# Reshaping a minibinder against a DUF2383 protein

The target is a DUF2383 domain-containing protein from Alphaproteobacteria, possibly one domain of a larger chain. Its binding site combines an exposed strand edge with a largely hydrophobic surface formed by neighboring strands and helices.

Target sequence: MHHFSTVEMAVTETLLTLAKASSQSEKIRLRQLIGQRFEDLAAAIGPEGPFSAKGHAAFAKLTHYREHQESFRALLCHGAIKVTVDQNCDWLLVIRSLSIRSRQSERGVVVMERIEAQSRLADLKREGQHLASILGQLRKAAEA

Starting minibinder, 63 residues: MTIREFAEKIRIVIKREPRSGKKPPYVDFELDIEDLIKQIKTNGTFEFELNADQLLAFLEIFS

In silico complex, binder last:
Amino acid sequence: MHHFSTVEMAVTETLLTLAKASSQSEKIRLRQLIGQRFEDLAAAIGPEGPFSAKGHAAFAKLTHYREHQESFRALLCHGAIKVTVDQNCDWLLVIRSLSIRSRQSERGVVVMERIEAQSRLADLKREGQHLASILGQLRKAAEA
Amino acid sequence: MTIREFAEKIRIVIKREPRSGKKPPYVDFELDIEDLIKQIKTNGTFEFELNADQLLAFLEIFS
């Protein structure tokens, strides 16, 4: 997944940069799973983190990206994705998910028409590129 | 675009390797274009399944 991996790489590179810039008493946690790395970065640049001052703008964008795109990413990773096509080659997505958060399994169904699906991809690209750019600016600031 | 042309583009999407770097299980999936056309004529629609990587490729190709 090209669009998600660009952001994931930027998050990881930023954590590494902040770890180099941090003192031993302010160690930056870097966990193995990408979801954990988003959390580690949020902690490092959030209100209580050692880089809260330099990372204020990046924290806001990271929070926005997580709120807007994490549900889409989770849907893609855990859903059964079907494409339905009619005789005019008009298509829509039907994504089925199974939640095991309650005693009863819950079926979630998301139906996206072509225009909505294309808009979600465009938003993913734009928001991911913006976050990656802000993280790059943070890396430069942390290295100076 | 014709249904046949659409089906040929789907073949490209389905045969793409994942970019995750993990080797997928061997998948020798052949889309039967004549079966697709028959389903459209019979049911008015055709359905097929994609994994997440294939969906993103699909959206790029059909955008």

In the starting design, binder Phe46, Phe48 and Leu50 formed backbone hydrogen bonds with target Val85, Val83 and Ile81. The binder's first helix sat by target Cys89, while its third covered target Phe4, Trp91 and Leu121. All structures and outcomes here are model predictions, so experiments might show something different.

Each variant was built on and compared with the current lead, initially the starting design.

## E47T

With E47T, the complex was predicted to form about as readily as before. On the binder's strand, Glu47 had only grazed the target, whereas threonine rested against target Lys82 and hydrogen-bonded to Thr84. The closer fit brought no clear advantage, and the substitution was set aside.

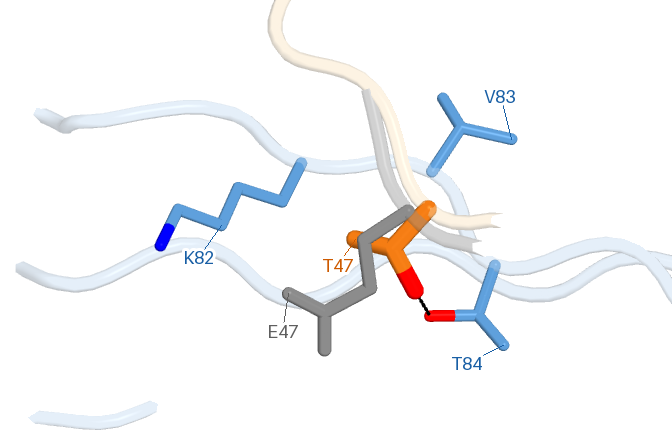
E47T, with the old side chain in gray, the new one in orange, and target Lys82, Val83 and Thr84 in blue. Only one of the repeated predictions is pictured each time, with dashes for its possible hydrogen bonds; the text counts only contacts that most of the models share.

## F6M

F6M left an about equally good predicted binder and was not kept. Methionine in the first helix preserved contact with target Val85 and Cys89 but missed Trp91, suggesting that the aromatic ring was dispensable here.

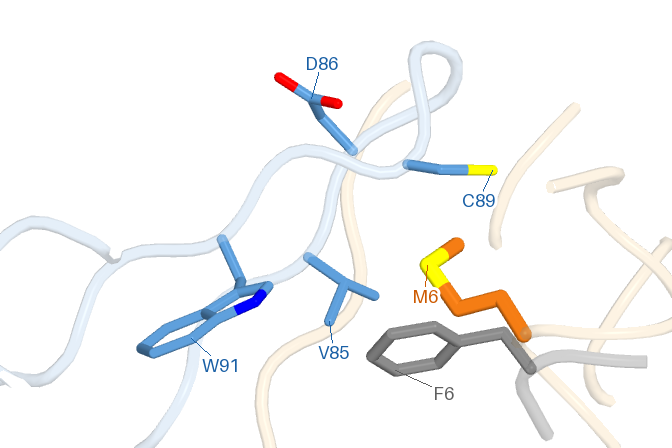
F6M beside target Val85, Asp86, Cys89 and Trp91.

## L56M

L56M roughly retained the current lead's predicted affinity. This third-helix position still touched target Phe4 and now reached Leu121, while binder Ala52 lost target Leu76. The lead stayed unchanged.

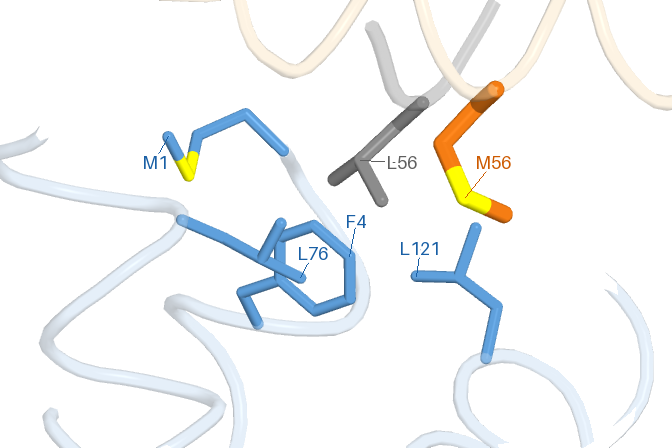
L56M near target Phe4, Leu76 and Leu121.

## F46I, F48L and L50M

In the presence of F46I, F48L and L50M, modelled binding appeared essentially unaffected, and the lead stood. These strand positions kept their hydrogen bonds, which use backbone atoms and can survive side-chain changes. Binder Leu48 lost the packing against target Val83, while Met50 maintained its own.

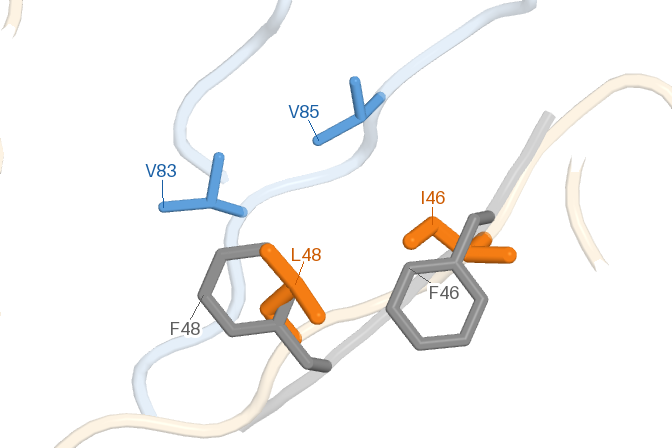
F48L and F46I opposite target Val83 and Val85.

## L56F

With L56F in place, the binder roughly matched the current lead in the predictions and did not replace it. The ring kept target Phe4 and added His3 and Leu121, but binder Leu50 lost its packing against target Val83, possibly offsetting the gain.

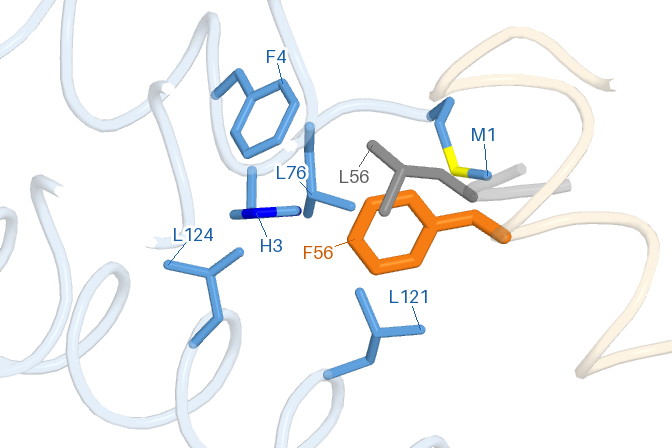
L56F among target His3, Phe4, Leu121 and Leu124.

## F58A

The computed verdict on F58A was largely neutral, and it was not adopted. Removing this third-helix ring erased its contacts with target Val83 and Trp91. New contacts from binder Ala52 and Asp53 to target Phe4 may have compensated.

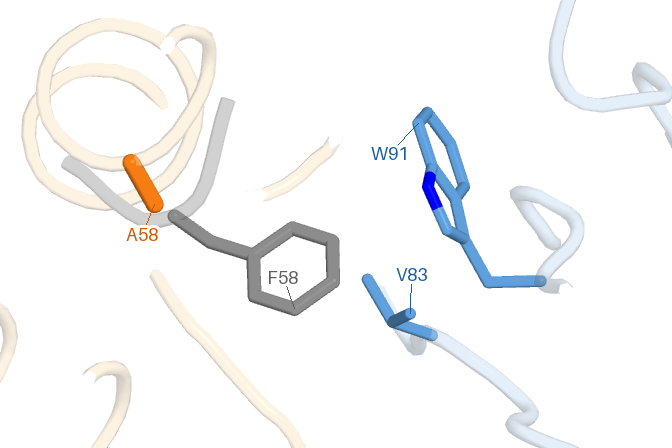
F58A beside target Val83 and Trp91.

## M1K, F46R and L59F

After M1K, F46R and L59F, the complex was predicted to form far less readily. Binder Lys1 stayed peripheral, Arg46 kept the backbone pairing, and Phe59 reached beyond target Trp91 and Leu121 to Ala117 and Gln118. However, binder Phe6 lost target Trp91, and Phe48 lost its packing against target Val83. The larger ring may have disturbed its neighbors, though no substitution was isolated.

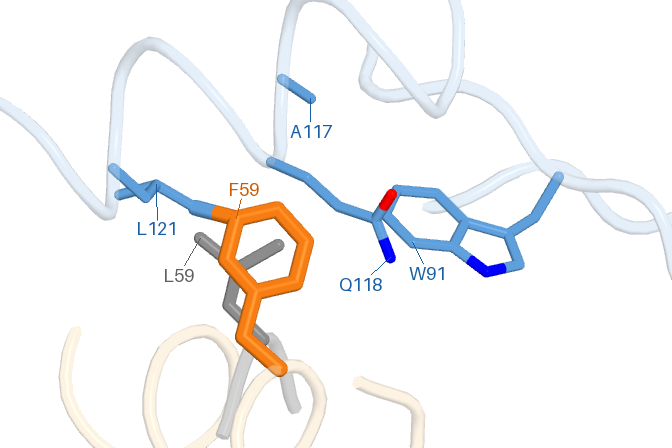
L59F among target Trp91, Ala117, Gln118 and Leu121.

## I3W, R19N and L50M

I3W, R19N and L50M left a much weaker predicted binder. Trp3 in the first helix added target Val85 and Asp86 to its contacts, loop residue Asn19 brushed target His2, and Met50 kept leucine's partners. Binder Phe6 lost target Trp91, but neutral variants had done that too, so the contacts do not explain the drop.

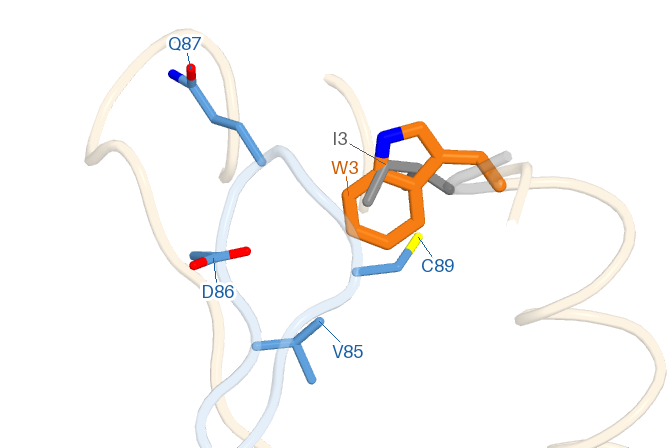
I3W against target Val85, Asp86, Gln87 and Cys89.

## R19F, F46N and D53R

Predicted affinity held about level with R19F, F46N and D53R, leaving the lead in place. Neither Phe19 nor Arg53 of the binder settled against the target. Asn46 kept the backbone bond to target Val85, suggesting that this position could tolerate a polar side chain.

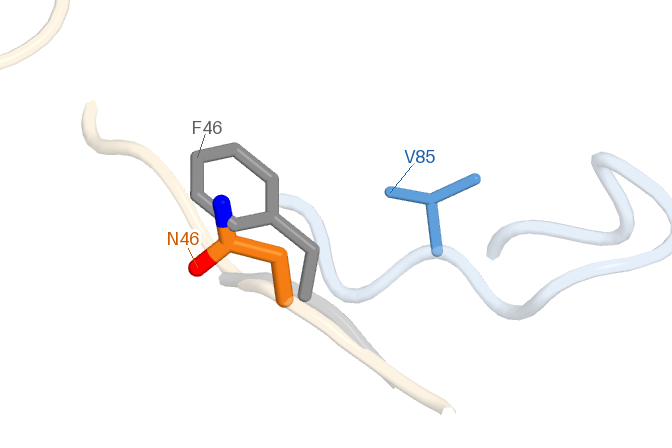
F46N opposite target Val85.

## F46E, E49Q and N51Q

With F46E, E49Q and N51Q, modelled binding appeared greatly diminished. Binder Phe46 had paired with target Val85, while Glu49 and Asn51 had skimmed the region around target Ile81. The variant could not be placed reliably, so its contacts and the cause remain unknown.

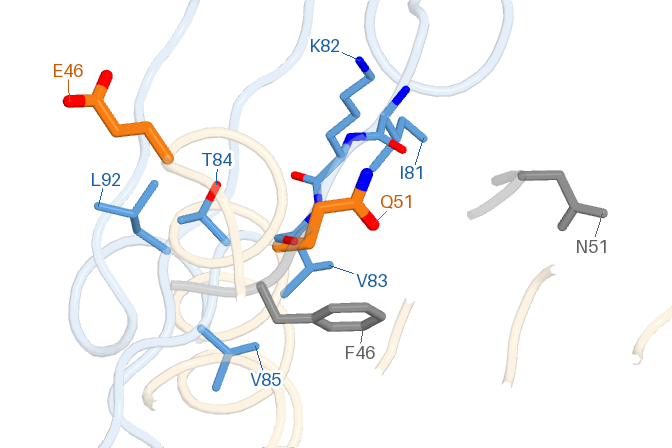
N51Q and F46E, laid onto the earlier design's pose, along target Ile81 to Val85.

## F48I, L56W and E60D

Carrying F48I, L56W and E60D, the binder was predicted to outperform the current lead. Where Leu56 had touched target Phe4, Trp56 lay against target His3, Leu121 and Lys125. Ile48 kept its backbone bond to target Val83 without the side-chain packing, and the shorter Asp60 gave up the salt bridge to target Lys125.

Tryptophan's broad ring plausibly suited this helical surface, including lysine's hydrocarbon stem, but the credit belongs to the set. All three substitutions were carried forward as the new lead.

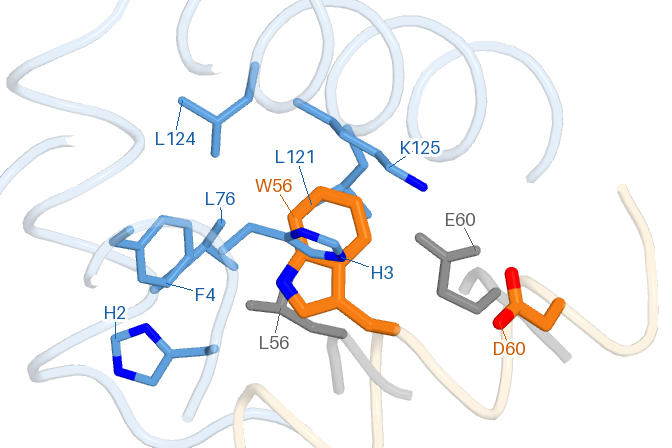
L56W and E60D near target His3, Phe4, Leu121 and Lys125.

## F6Q, F46L and L59E

F6Q, F46L and L59E were computed to be strongly detrimental. Binder Gln6 gained a hydrogen bond to the backbone of target Asp86, but Leu46 lost its packing against target Val85, and Glu59 left target Trp91 while staying by Leu121. Placing a charge on that oily surface may have been costly.

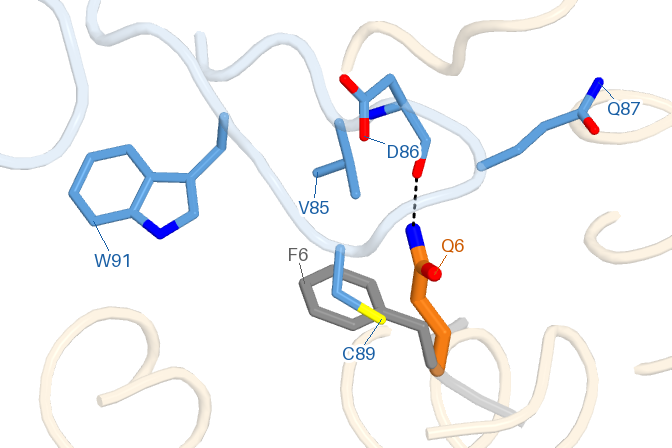
F6Q near target Val85, Asp86, Cys89 and Trp91.

## L50S

With L50S, the complex was expected to form far less readily. Binder Leu50 had paired with target Ile81, and the serine variant had no dependable bound arrangement. Since serine can make the same backbone bond, the hydrophobic side chain probably helped support the strand or the binder's fold.

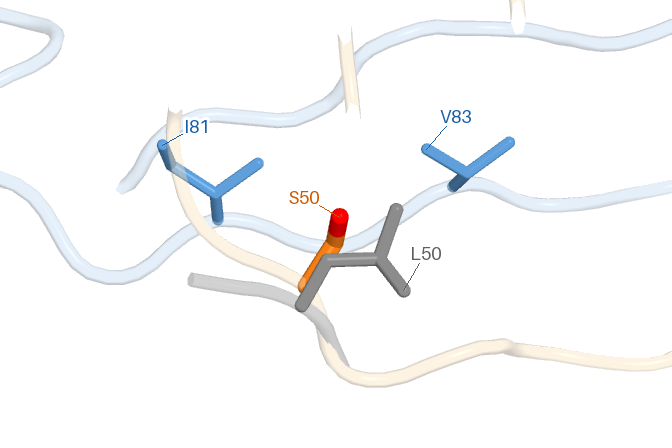
L50S beside target Ile81 and Val83.

## F6W, E47D and N51L

F6W, E47D and N51L produced a far weaker predicted binder. In the current lead, Phe6 touched target Val85 and Cys89, Glu47 formed a salt bridge with target Lys82 and a hydrogen bond with Thr84, and Asn51 was marginal. The variant's placement was too uncertain to tell which interactions survived.

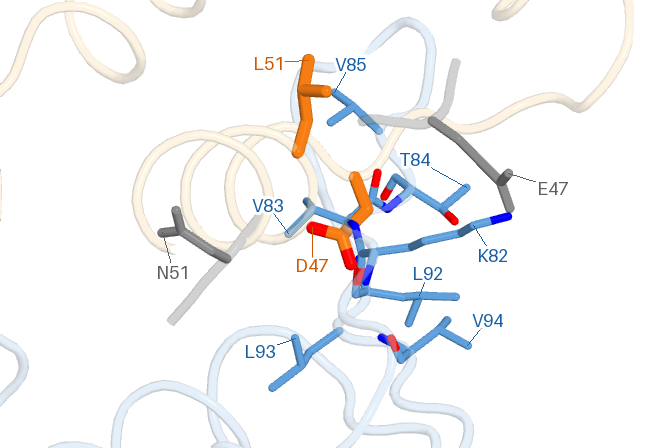
E47D and N51L, laid onto the earlier design's pose, near target Lys82, Thr84 and Leu93.

## I3S, N51D and A52I

Predicted affinity fell with I3S, N51D and A52I. Binder Ile52 extended beyond target Phe4 to Leu76 and Ile81, and Asp51 remained marginal, but the small, polar Ser3 lost target Cys89. Weaker packing at the first helix may have outweighed the gain at the third.

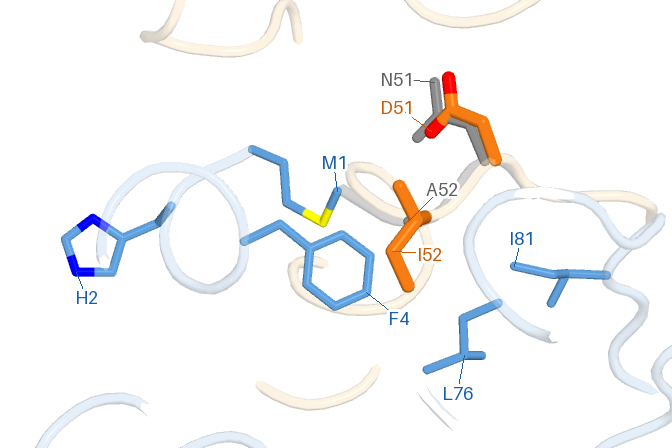
A52I and N51D near target Phe4, Leu76 and Ile81.

## F6H, E49W and F58W

In the presence of F6H, E49W and F58W, modelled binding appeared sharply reduced. Binder Trp49 spread from target Lys82 to Ala80 and Ile81, and Trp58 added target Val85. Meanwhile, the more polar His6 lost that valine, and binder Ile3 lost target Cys89, again hinting at a loosened first helix.

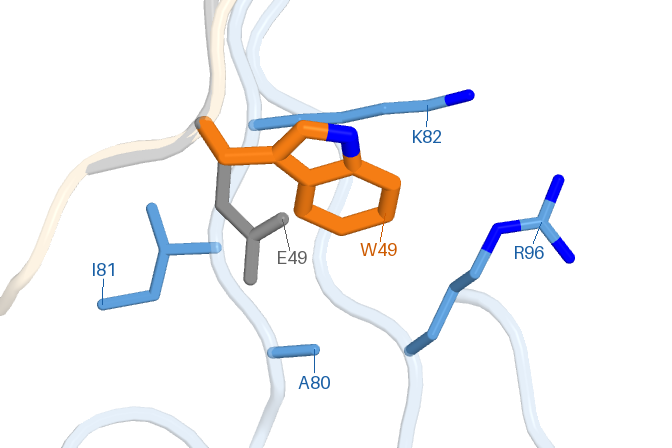
E49W beside target Ala80, Ile81, Lys82 and Arg96.

## E47T on the current lead

With E47T in place, the binder was predicted to surpass the current lead, and it took over that role. Threonine traded the salt bridge to target Lys82 for packing and kept the hydrogen bond to Thr84, while binder Leu55 gained target Ile81. Threonine's branched side chain favors strands, which may have helped. The same substitution had been neutral in the starting design, so its value apparently depended on the surrounding sequence.

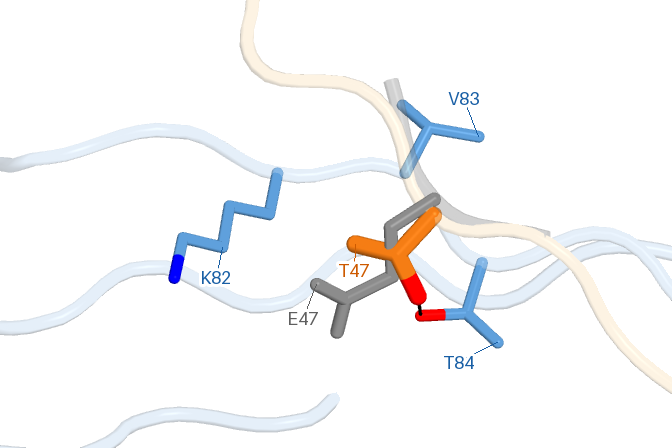
E47T opposite target Lys82, Val83 and Thr84.

## L50M

The computed verdict on L50M alone was unfavorable. Methionine kept the backbone bond to target Ile81 and even added packing against Val83, so the contacts do not account for the decline. Its greater flexibility may have carried a cost in this background.

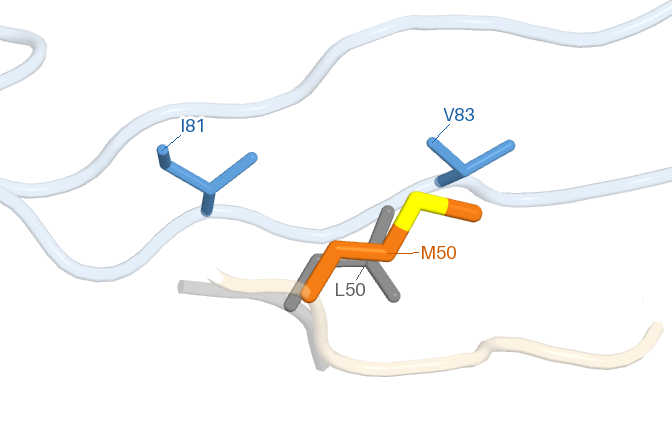
L50M beside target Ile81 and Val83.

## F46I, I48L and L50M

After F46I, I48L and L50M, the complex was predicted to form much less readily. Backbone pairing persisted and Met50 reached target Val83, but Ile46 lost the packing against target Val85, and binder Ile40 and Leu55 lost target Asp86 and Ile81, respectively. The starting design had tolerated these same strand residues, another sign that context mattered.

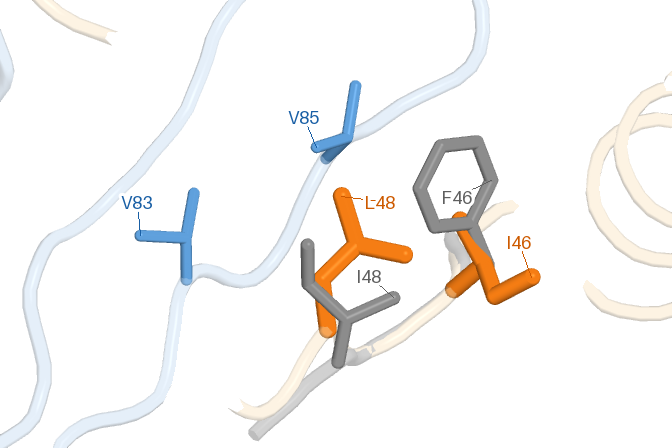
F46I and I48L opposite target Val83 and Val85.

## The resulting design

The best design combined E47T, F48I, L56W and E60D. It was predicted to bind better than the start, with a confidently modelled interface.

Final sequence: MTIREFAEKIRIVIKREPRSGKKPPYVDFELDIEDLIKQIKTNGTFTIELNADQLWAFLDIFS

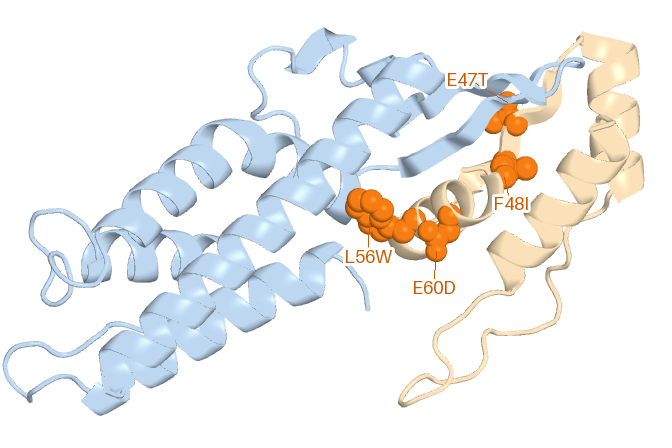
The final complex, with the target in pale blue, the binder in pale orange and the substituted side chains as orange spheres.

## What this target wants

The predictions favor a binder strand whose positions 46, 48 and 50 pair with the backbone of target Val85, Val83 and Ile81. The best version carried phenylalanine, isoleucine and leucine there, with Thr47 facing target Lys82 and Thr84.

Beside the strand, they favor hydrophobic coverage. In the final model, binder Trp56 spanned target His3, Phe4, Leu121, Leu124 and Lys125, although its benefit was never separated from F48I and E60D. Binder Leu55 and Leu59 covered the patch around target Trp91, Leu93 and Leu121, while binder Ile3 and Phe6 met target Cys89. The ring at binder position 58 and the salt bridge from position 60 appeared dispensable where tested.

The clearest things to avoid are serine at binder position 50 and, in the final background, methionine. Polar replacements at positions 3, 6 and 59 also fared poorly, though only in combinations. Extra bulk often added contacts without improving predicted binding, so the predictions favor preserving the paired strand and the hydrophobic packing around it over simply touching more of the target.